# Mutating a minibinder against a Halioglobus dioxygenase

The target is an Fe2+-dependent dioxygenase from Halioglobus.

Target sequence: MEYGFHVDNALMGRDVQWRTDISMTLFLNDPNDYDGGELCFESGSGDFRFKLKPRSIIAYPSNTLHRVMPVTRGERIVVVGWIHSLVRDAGVREMLYDLSQVRNGIFKRNGKCREFDLSSKTYTNLLRQYAEP

Starting binder: MDDEGDLNPEPDDIFIVDLDDAPLEEAIRDMILLFRAFFLYERKNKGLPPDDAQIRFEVVVDSDDDDDDKNKERIKRLFKILLEVAEEQQ

Predicted starting complex, target first:
């Protein structure tokens, strides 16, 4: 399902140079109703596994290495949410981010002006050209 | 030799919210509200243009049993709830 409003890339934390998306999982059924199905994260200090009770939400940065273990008995039922980038090419995303920074800088110094309008127009046209649903 | 800075993301970047005793529809509404509120807050406070990303939701059923028709019915029902809640929270 596509949840119909448009928001630019969000930066999560100061170490991320470009867009960081948020992912969420809402657990809908009892962990005892299935085997496997753990949501697993890898970090430098170890692995973390989550198999939460119903109506629990776990949220994490989308660039976190993760996987869901195969379900070997029963059913795992969840709702997953995330920010979906409309531009798949990482290089184009970086250019759009840089251009948005230029546009924002112009607006901060001068408000709405010709250069702000041109950079905004260019950003919108590039986004429209490279966006893929 | 590197320092400990290579350990990102850290476990403290993971947030868990428990919606105890909430009915299913309200749990889904709360998830959508939280995700939307966070997303809008970040975009607004950072002055970022609104239109290069979308929020997406998906109902996922993983099972050992390949009963396609039952899973399709469950997904349709849950997806209908998602749509109704999403429309309410425009």
């Amino acid at each position: 399902m596509e949840y119909g409003f448009h928001v630019d890339n969000a930066l999560m934390g100061r170490d991320v140079q470009w867009r960081t998306d948020i992912s969420m999982t809402l657990f809908l059924n009892d962990p005892n109703d299935y085997d496997g199905g753990e949501l697993c994260f890898e970090s430098g200090s170890g692995d973390f596994r989550f198999k939460l009770k119903p109506r629990s939400i776990i949220a994490y940065p989308s660039n976190t290495l993760h996987r869901v273990m195969p379900v070997t008995r029963g059913e795992r039922i969840v709702v997953v949410g995330w920010i979906h980038s409309l531009v798949r090419d990482a290089g184009v995303r970086e250019m759009l981010y840089d251009l948005s920074q230029v546009r924002n800088g112009i607006f901060k110094r001068n408000g709405k002006c010709r250069e702000f309008d041109l950079s905004s127009k260019t950003y919108t046209n590039l986004l429209r050209q490279y966006a893929e649903p | 030799m590197d320092d400990e800075g290579d350990l990102n993301p850290e476990p403290d970047d993971i947030f868990i919210v428990d919606l105890d005793d909430a009915p299913l529809e309200e749990a889904i509404r709360d998830m959508i509200l939280l995700f939307r509120a966070f997303f809008l807050y970040e975009r607004k406070n950072k002055g970022l243009p609104p239109d290069d990303a979308q929020i997406r939701f998906e109902v996922v059923v993983d099972s050992d049993d390949d009963d396609d028709d039952k899973n399709k019915e469950r997904i349709k029902r849950l997806f209908k709830i998602l749509l109704e809640v999403a429309e309410e929270q425009q």

All structures and outcomes here come from computer prediction, and none from experiment.

## I16->L/F35->Q/V61->I/R74->S

What do these mutations across the binder's two strands and two helices do? I16->L/F35->Q/V61->I/R74->S comes out far behind the starting design in the prediction, with no reliable placement on the target.

In the starting design, our template, binder I16 touches target F50, L52 and I58, V61 touches target I77, and R74 forms a salt bridge with target E75. Binder F35 covers a largely hydrophobic patch: target I22, M24, G81, W82 and I83. Polar glutamine probably suits it poorly, though no mutation is isolated here.

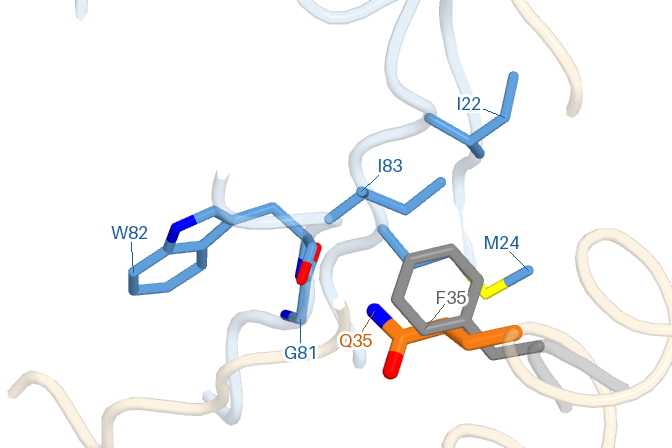
F35->Q, overlaid on the template's pose by target I22, M24 and I83, with the old side chain gray, the new one orange and target residues blue. The close-ups each come from a single predicted structure, whose polar contacts are dashed; the text follows the consensus of the predictions, so the two can differ.

## F57->L

How does a smaller hydrophobe fare in the binder's second strand? F57->L comes out far ahead in the prediction and becomes the template.

The phenylalanine touches target V79 and G81, the leucine only V79. The binder repositions, bringing its R43, L48 and D51 against target T20, W18 and R93, respectively. Less bulk may let it settle more closely against the target's strands.

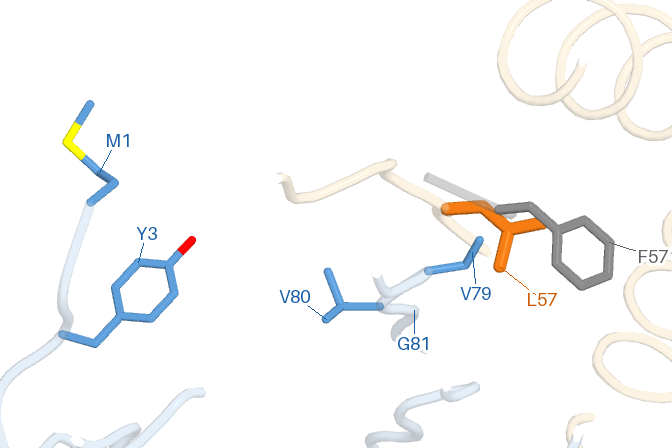
F57->L beside target V79, V80 and G81.

## F15->V/F35->R/R43->Y/D51->E

What about mutating the first strand, the first helix and the loop after it? F15->V/F35->R/R43->Y/D51->E falls far behind, and no trustworthy complex is predicted.

In the template, binder F15 pairs its backbone with target A59, R43 hydrogen-bonds to target T20, and D51 forms a salt bridge with target R93. Any of these could be disturbed, but arginine at binder position 35 is a natural suspect, since burying charge in a hydrophobic patch is costly.

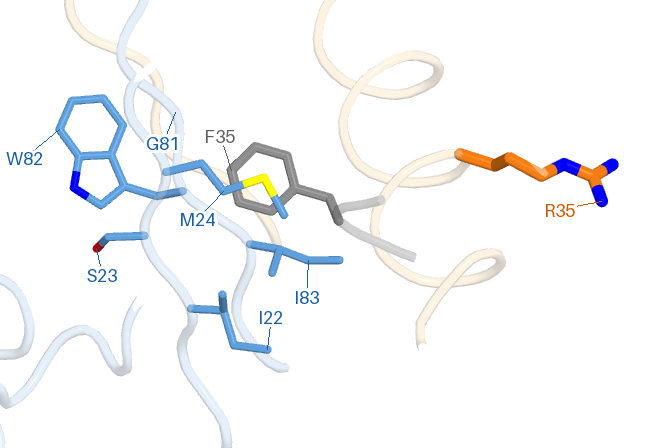
F35->R, overlaid on the template's pose by target I22, M24 and I83.

## F38->M/E58->M/D64->K/R74->L

What follows from mutating both helices, the second strand and its adjoining loop? F38->M/E58->M/D64->K/R74->L comes out ahead and is the new template.

Binder M58 keeps the glutamate's backbone hydrogen bond to target V80 and adds side-chain contact with V80 and W82. Binder L74 reaches target I77, where the template's arginine has no stable partner. Binder M38 trades target M24 for I22, while K64 retains the backbone bond to target G74. Added hydrophobic contact plausibly explains the gain, but the credit belongs to the group.

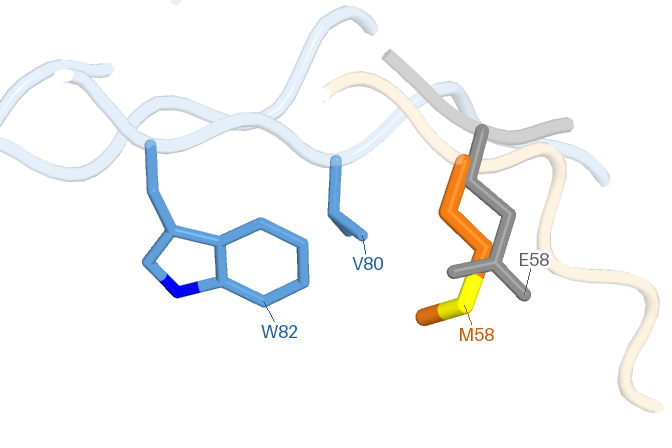
E58->M beside target V80 and W82.

## M31->Q

Can glutamine replace methionine in the first helix? M31->Q lands far behind, without a dependable predicted position on the target.

Binder M31 nestles among target M24, L26, I57 and V79. Glutamine is similar in size, so the likely problem is an amide with few hydrogen-bond partners among these nonpolar side chains.

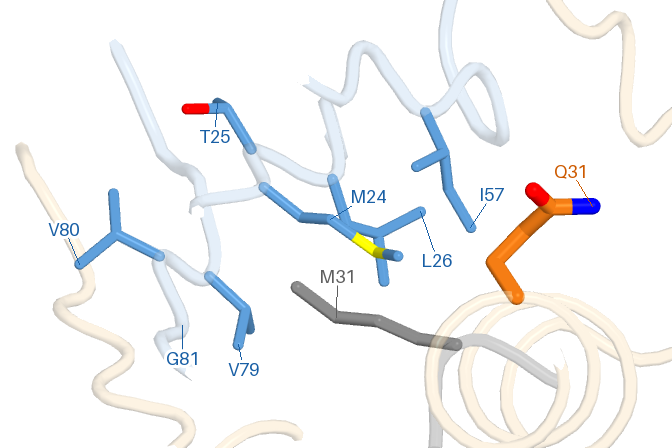
M31->Q, overlaid on the template's pose among target M24, L26, I57 and V79.

## F39->W

What does a larger ring do further along that helix? F39->W comes out about level, so the template stays.

Both rings touch target I83, H84 and S85, and tryptophan exchanges target D21 for T20. The site seems to have room for the extra bulk without rewarding it.

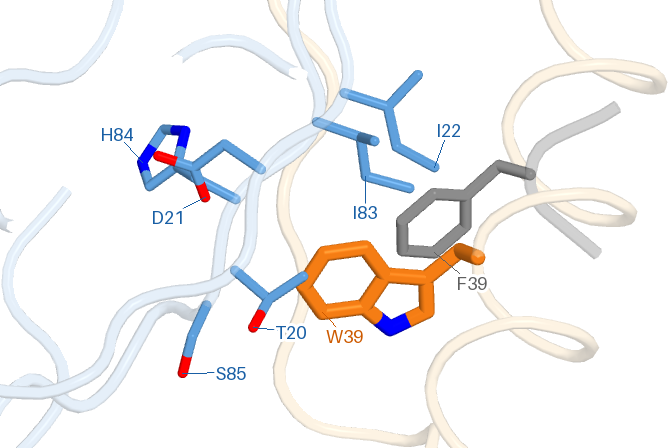
F39->W near target T20, I83, H84 and S85.

## D13->G/Q54->R/V61->Y/S63->K

How do a loop mutation and three in the second strand combine? D13->G/Q54->R/V61->Y/S63->K comes out behind in the prediction.

Binder G13 only grazes target P61, which the aspartate rests against. Binder R54 adds contact with target W18 and a further hydrogen bond to H84, Y61 hydrogen-bonds to target E75, and K63 stays beside E75. However, the binder moves, and its L24, M31 and L34 lose target L28, V79 and M24, respectively. The new polar bonds may not repay that lost hydrophobic packing.

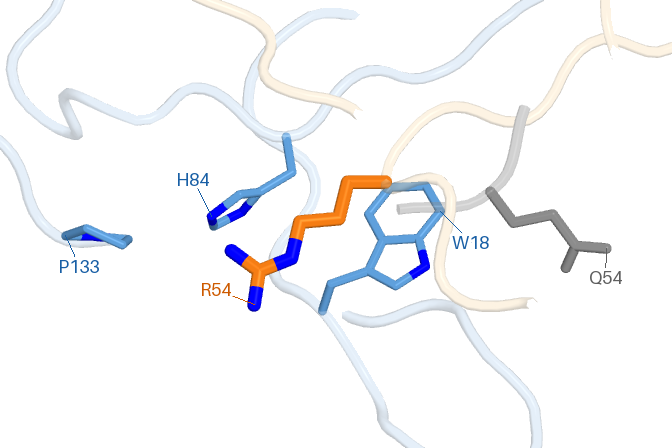
Q54->R near target W18 and H84, with the old binder overlaid on the new pose.

## I55->W

What happens with tryptophan early in the second strand? The prediction puts I55->W far behind the template.

Either side chain touches target I83, but the variant sits differently: binder M31 loses target V79, and binder L34 loses target M24 and I57. Despite new contacts elsewhere, the bulky ring may lever the first helix out of its seat.

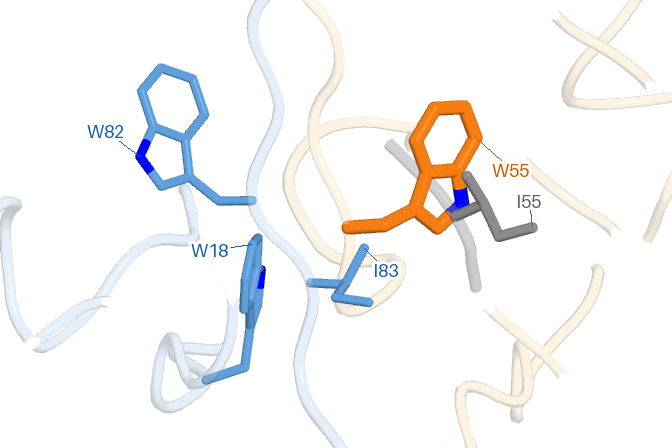
I55->W near target W82 and I83, with the old binder overlaid on the new pose.

## S63->K

What does this lysine at the second strand's end do alone? S63->K finishes roughly even and is not kept.

It turns a simple contact with target E75 into a salt bridge, while binder K64 loses its backbone bond to target G74. These effects may cancel. On its own, this mutation does not reproduce the setback of the earlier variant containing it.

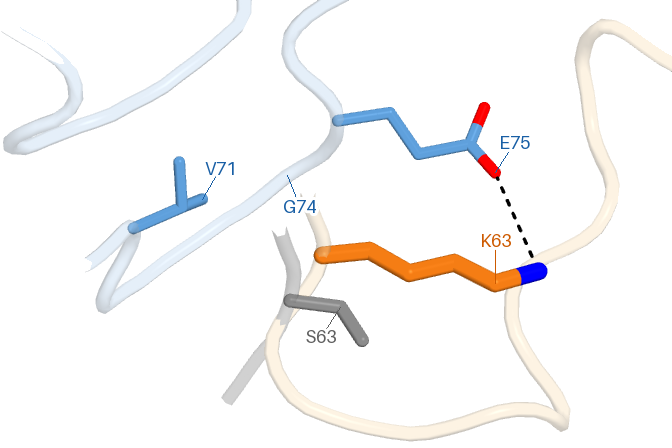
S63->K beside target G74 and E75.

## F35->E

How does an acidic side chain fare in the first helix? F35->E comes out far behind, and the prediction cannot place the binder reliably.

This single mutation replaces the ring covering target I22, M24 and I83 with a carboxylate. It supports the inference that this patch needs a nonpolar partner, as the glutamine and arginine variants suggest.

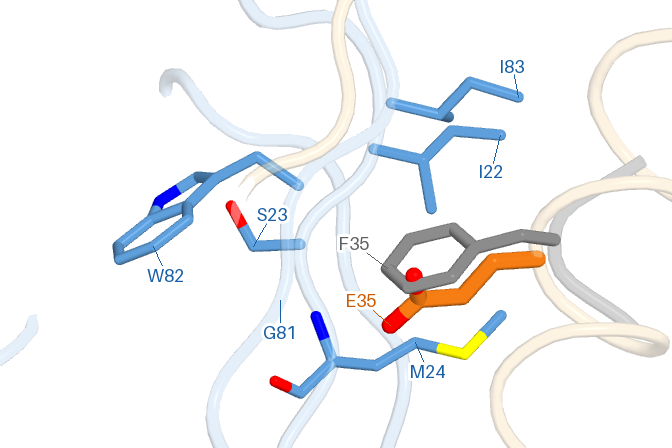
F35->E, overlaid on the template's pose by target I22, M24 and I83.

## D65->E

Does a longer acid matter in the loop after the second strand? D65->E leaves the prediction essentially unchanged, and the template stands.

Neither side chain has a lasting target contact, and the charge is conserved.

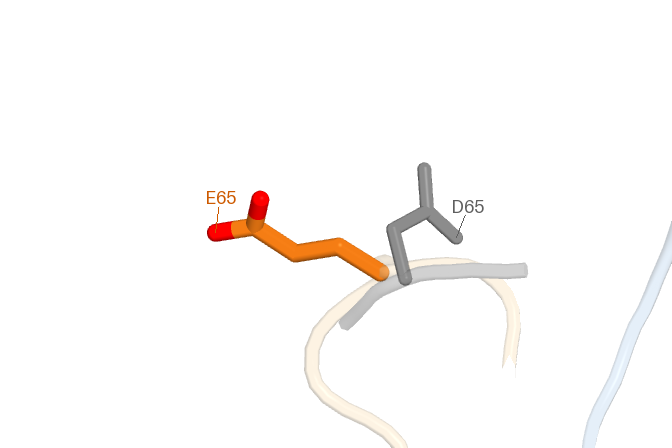
D65->E, with the old binder overlaid on the new pose and no target residue close enough to draw.

## N45->E

And a new charge late in the first helix? N45->E comes out about level and is not carried forward.

Neither residue engages the target steadily, which probably explains why glutamate is tolerated here but not at binder position 35.

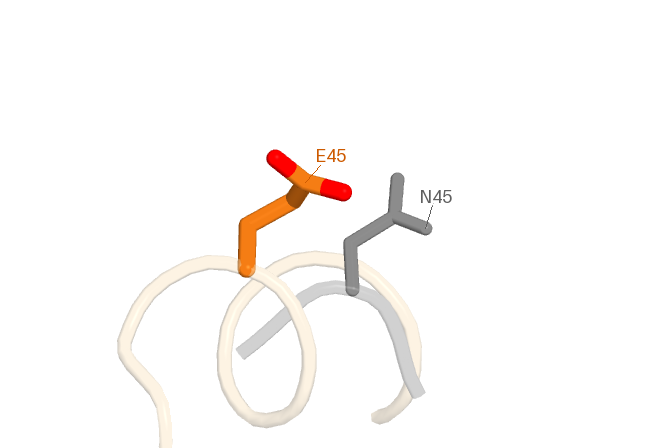
N45->E, with no target residue close enough to draw.

## D20->E/L24->F/A27->S/F35->L

What comes of mutating the first helix and the loop before it? D20->E/L24->F/A27->S/F35->L ends up behind in the prediction.

Binder E20, like the aspartate, only brushes the target. Binder F24 keeps target L28 but loses R55, and S27 meets target L26. Binder L35 holds the phenylalanine's patch except for target S23, while binder K64 loses its backbone bond to target G74. Leucine seems more acceptable at 35 than polar residues, though the loss cannot be assigned to one mutation.

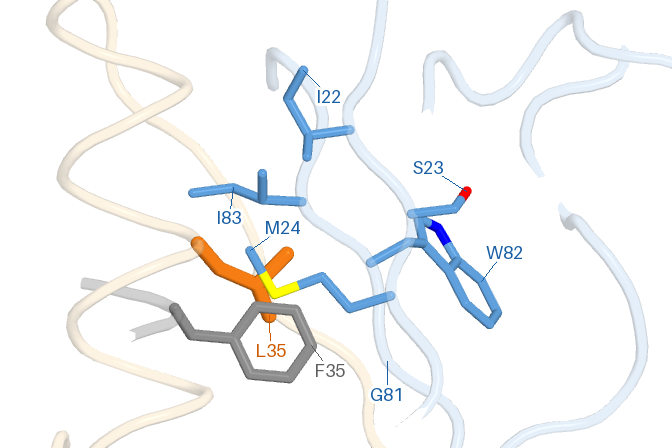
F35->L against target I22, M24, W82 and I83.

## D13->N/I16->V/L34->G/F39->V

What if these side chains in and around the first strand and helix change together? D13->N/I16->V/L34->G/F39->V trails far behind.

Binder N13 keeps target P61, and V16 keeps target F50 and I58. Binder G34, however, gives up the leucine's hold on target M24 and I57, and V39 retains only target I83. The binder shifts and loses its backbone bond to target L86. Reduced packing is a likely cause, and glycine may also destabilize the helix.

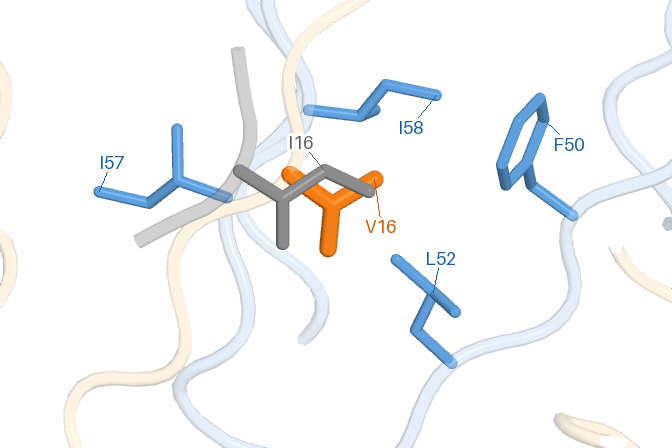
I16->V near target F50, L52 and I58, with the old binder overlaid on the new pose.

## I16->V

What does that first-strand valine do by itself? I16->V comes out about even, leaving the template in place.

Valine preserves the contacts with target F50 and I58 and adds L52. The previous variant's decline therefore probably involves its other mutations.

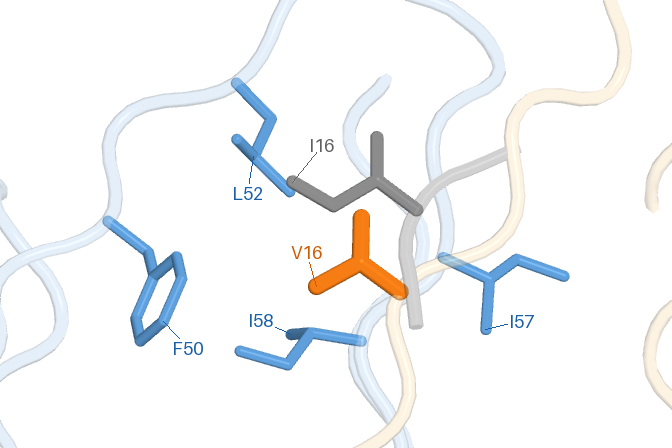
I16->V beside target F50, L52 and I58.

## F15->L

Does the neighboring strand position need its ring? F15->L is effectively tied with the template and is not adopted.

Both residues bond to target A59 through the backbone, which may be why the side chain matters little in this swap.

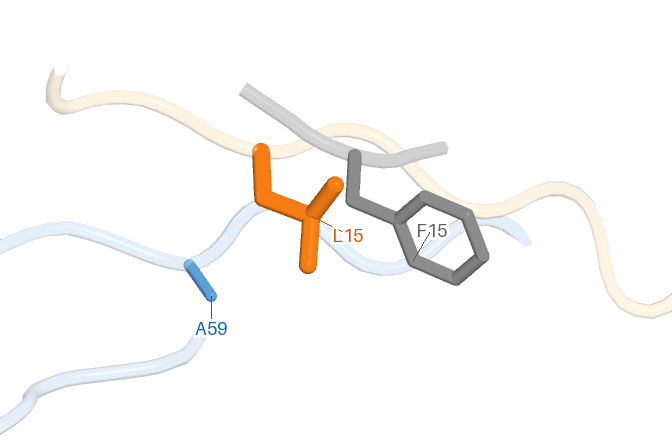
F15->L beside target A59.

## The resulting design

The best design carries F38->M/F57->L/E58->M/D64->K/R74->L. It comes out far ahead of the start, with a confidently predicted interface.

Final binder: MDDEGDLNPEPDDIFIVDLDDAPLEEAIRDMILLFRAMFLYERKNKGLPPDDAQIRLMVVVDSKDDDDDKNKELIKRLFKILLEVAEEQQ

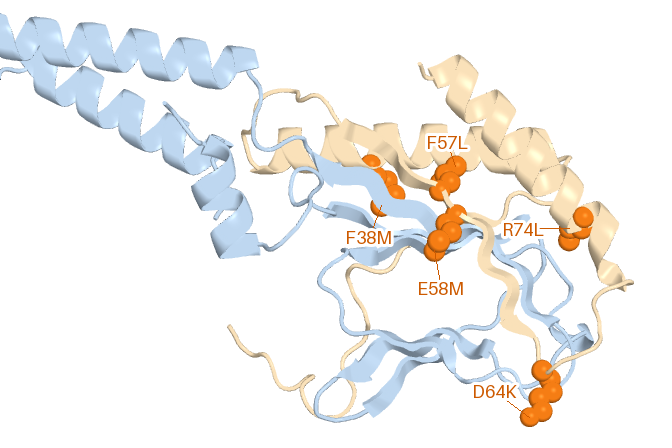
The final complex, with the target pale blue, the binder pale orange and side chains that differ from the start as orange spheres.

## What this target wants

The predictions favor a binder that pairs a strand with each of two target segments: binder F15 to L19 along target R55 to A59, and binder D52 to K64 along target G74 to L86.

Between them, the favored side chains are hydrophobic. Binder position 31 suits methionine against target M24, L26, I57 and V79, and position 35 suits phenylalanine over target I22, M24 and I83. Leucine is strongly preferred to phenylalanine at binder 57, and isoleucine to tryptophan at 55. Binder L34 and an aromatic at 39 appear worth keeping. Nonpolar M58 and L74, facing target V80, W82 and I77, are supported as part of a group. Binder positions 15, 16, 45, 63 and 65 tolerate the single mutations tried.

The predictions argue against polar or charged residues at binder 31 and 35, extra bulk at 55 and 57, and trading hydrophobic packing for polar bonds at the edge of the interface.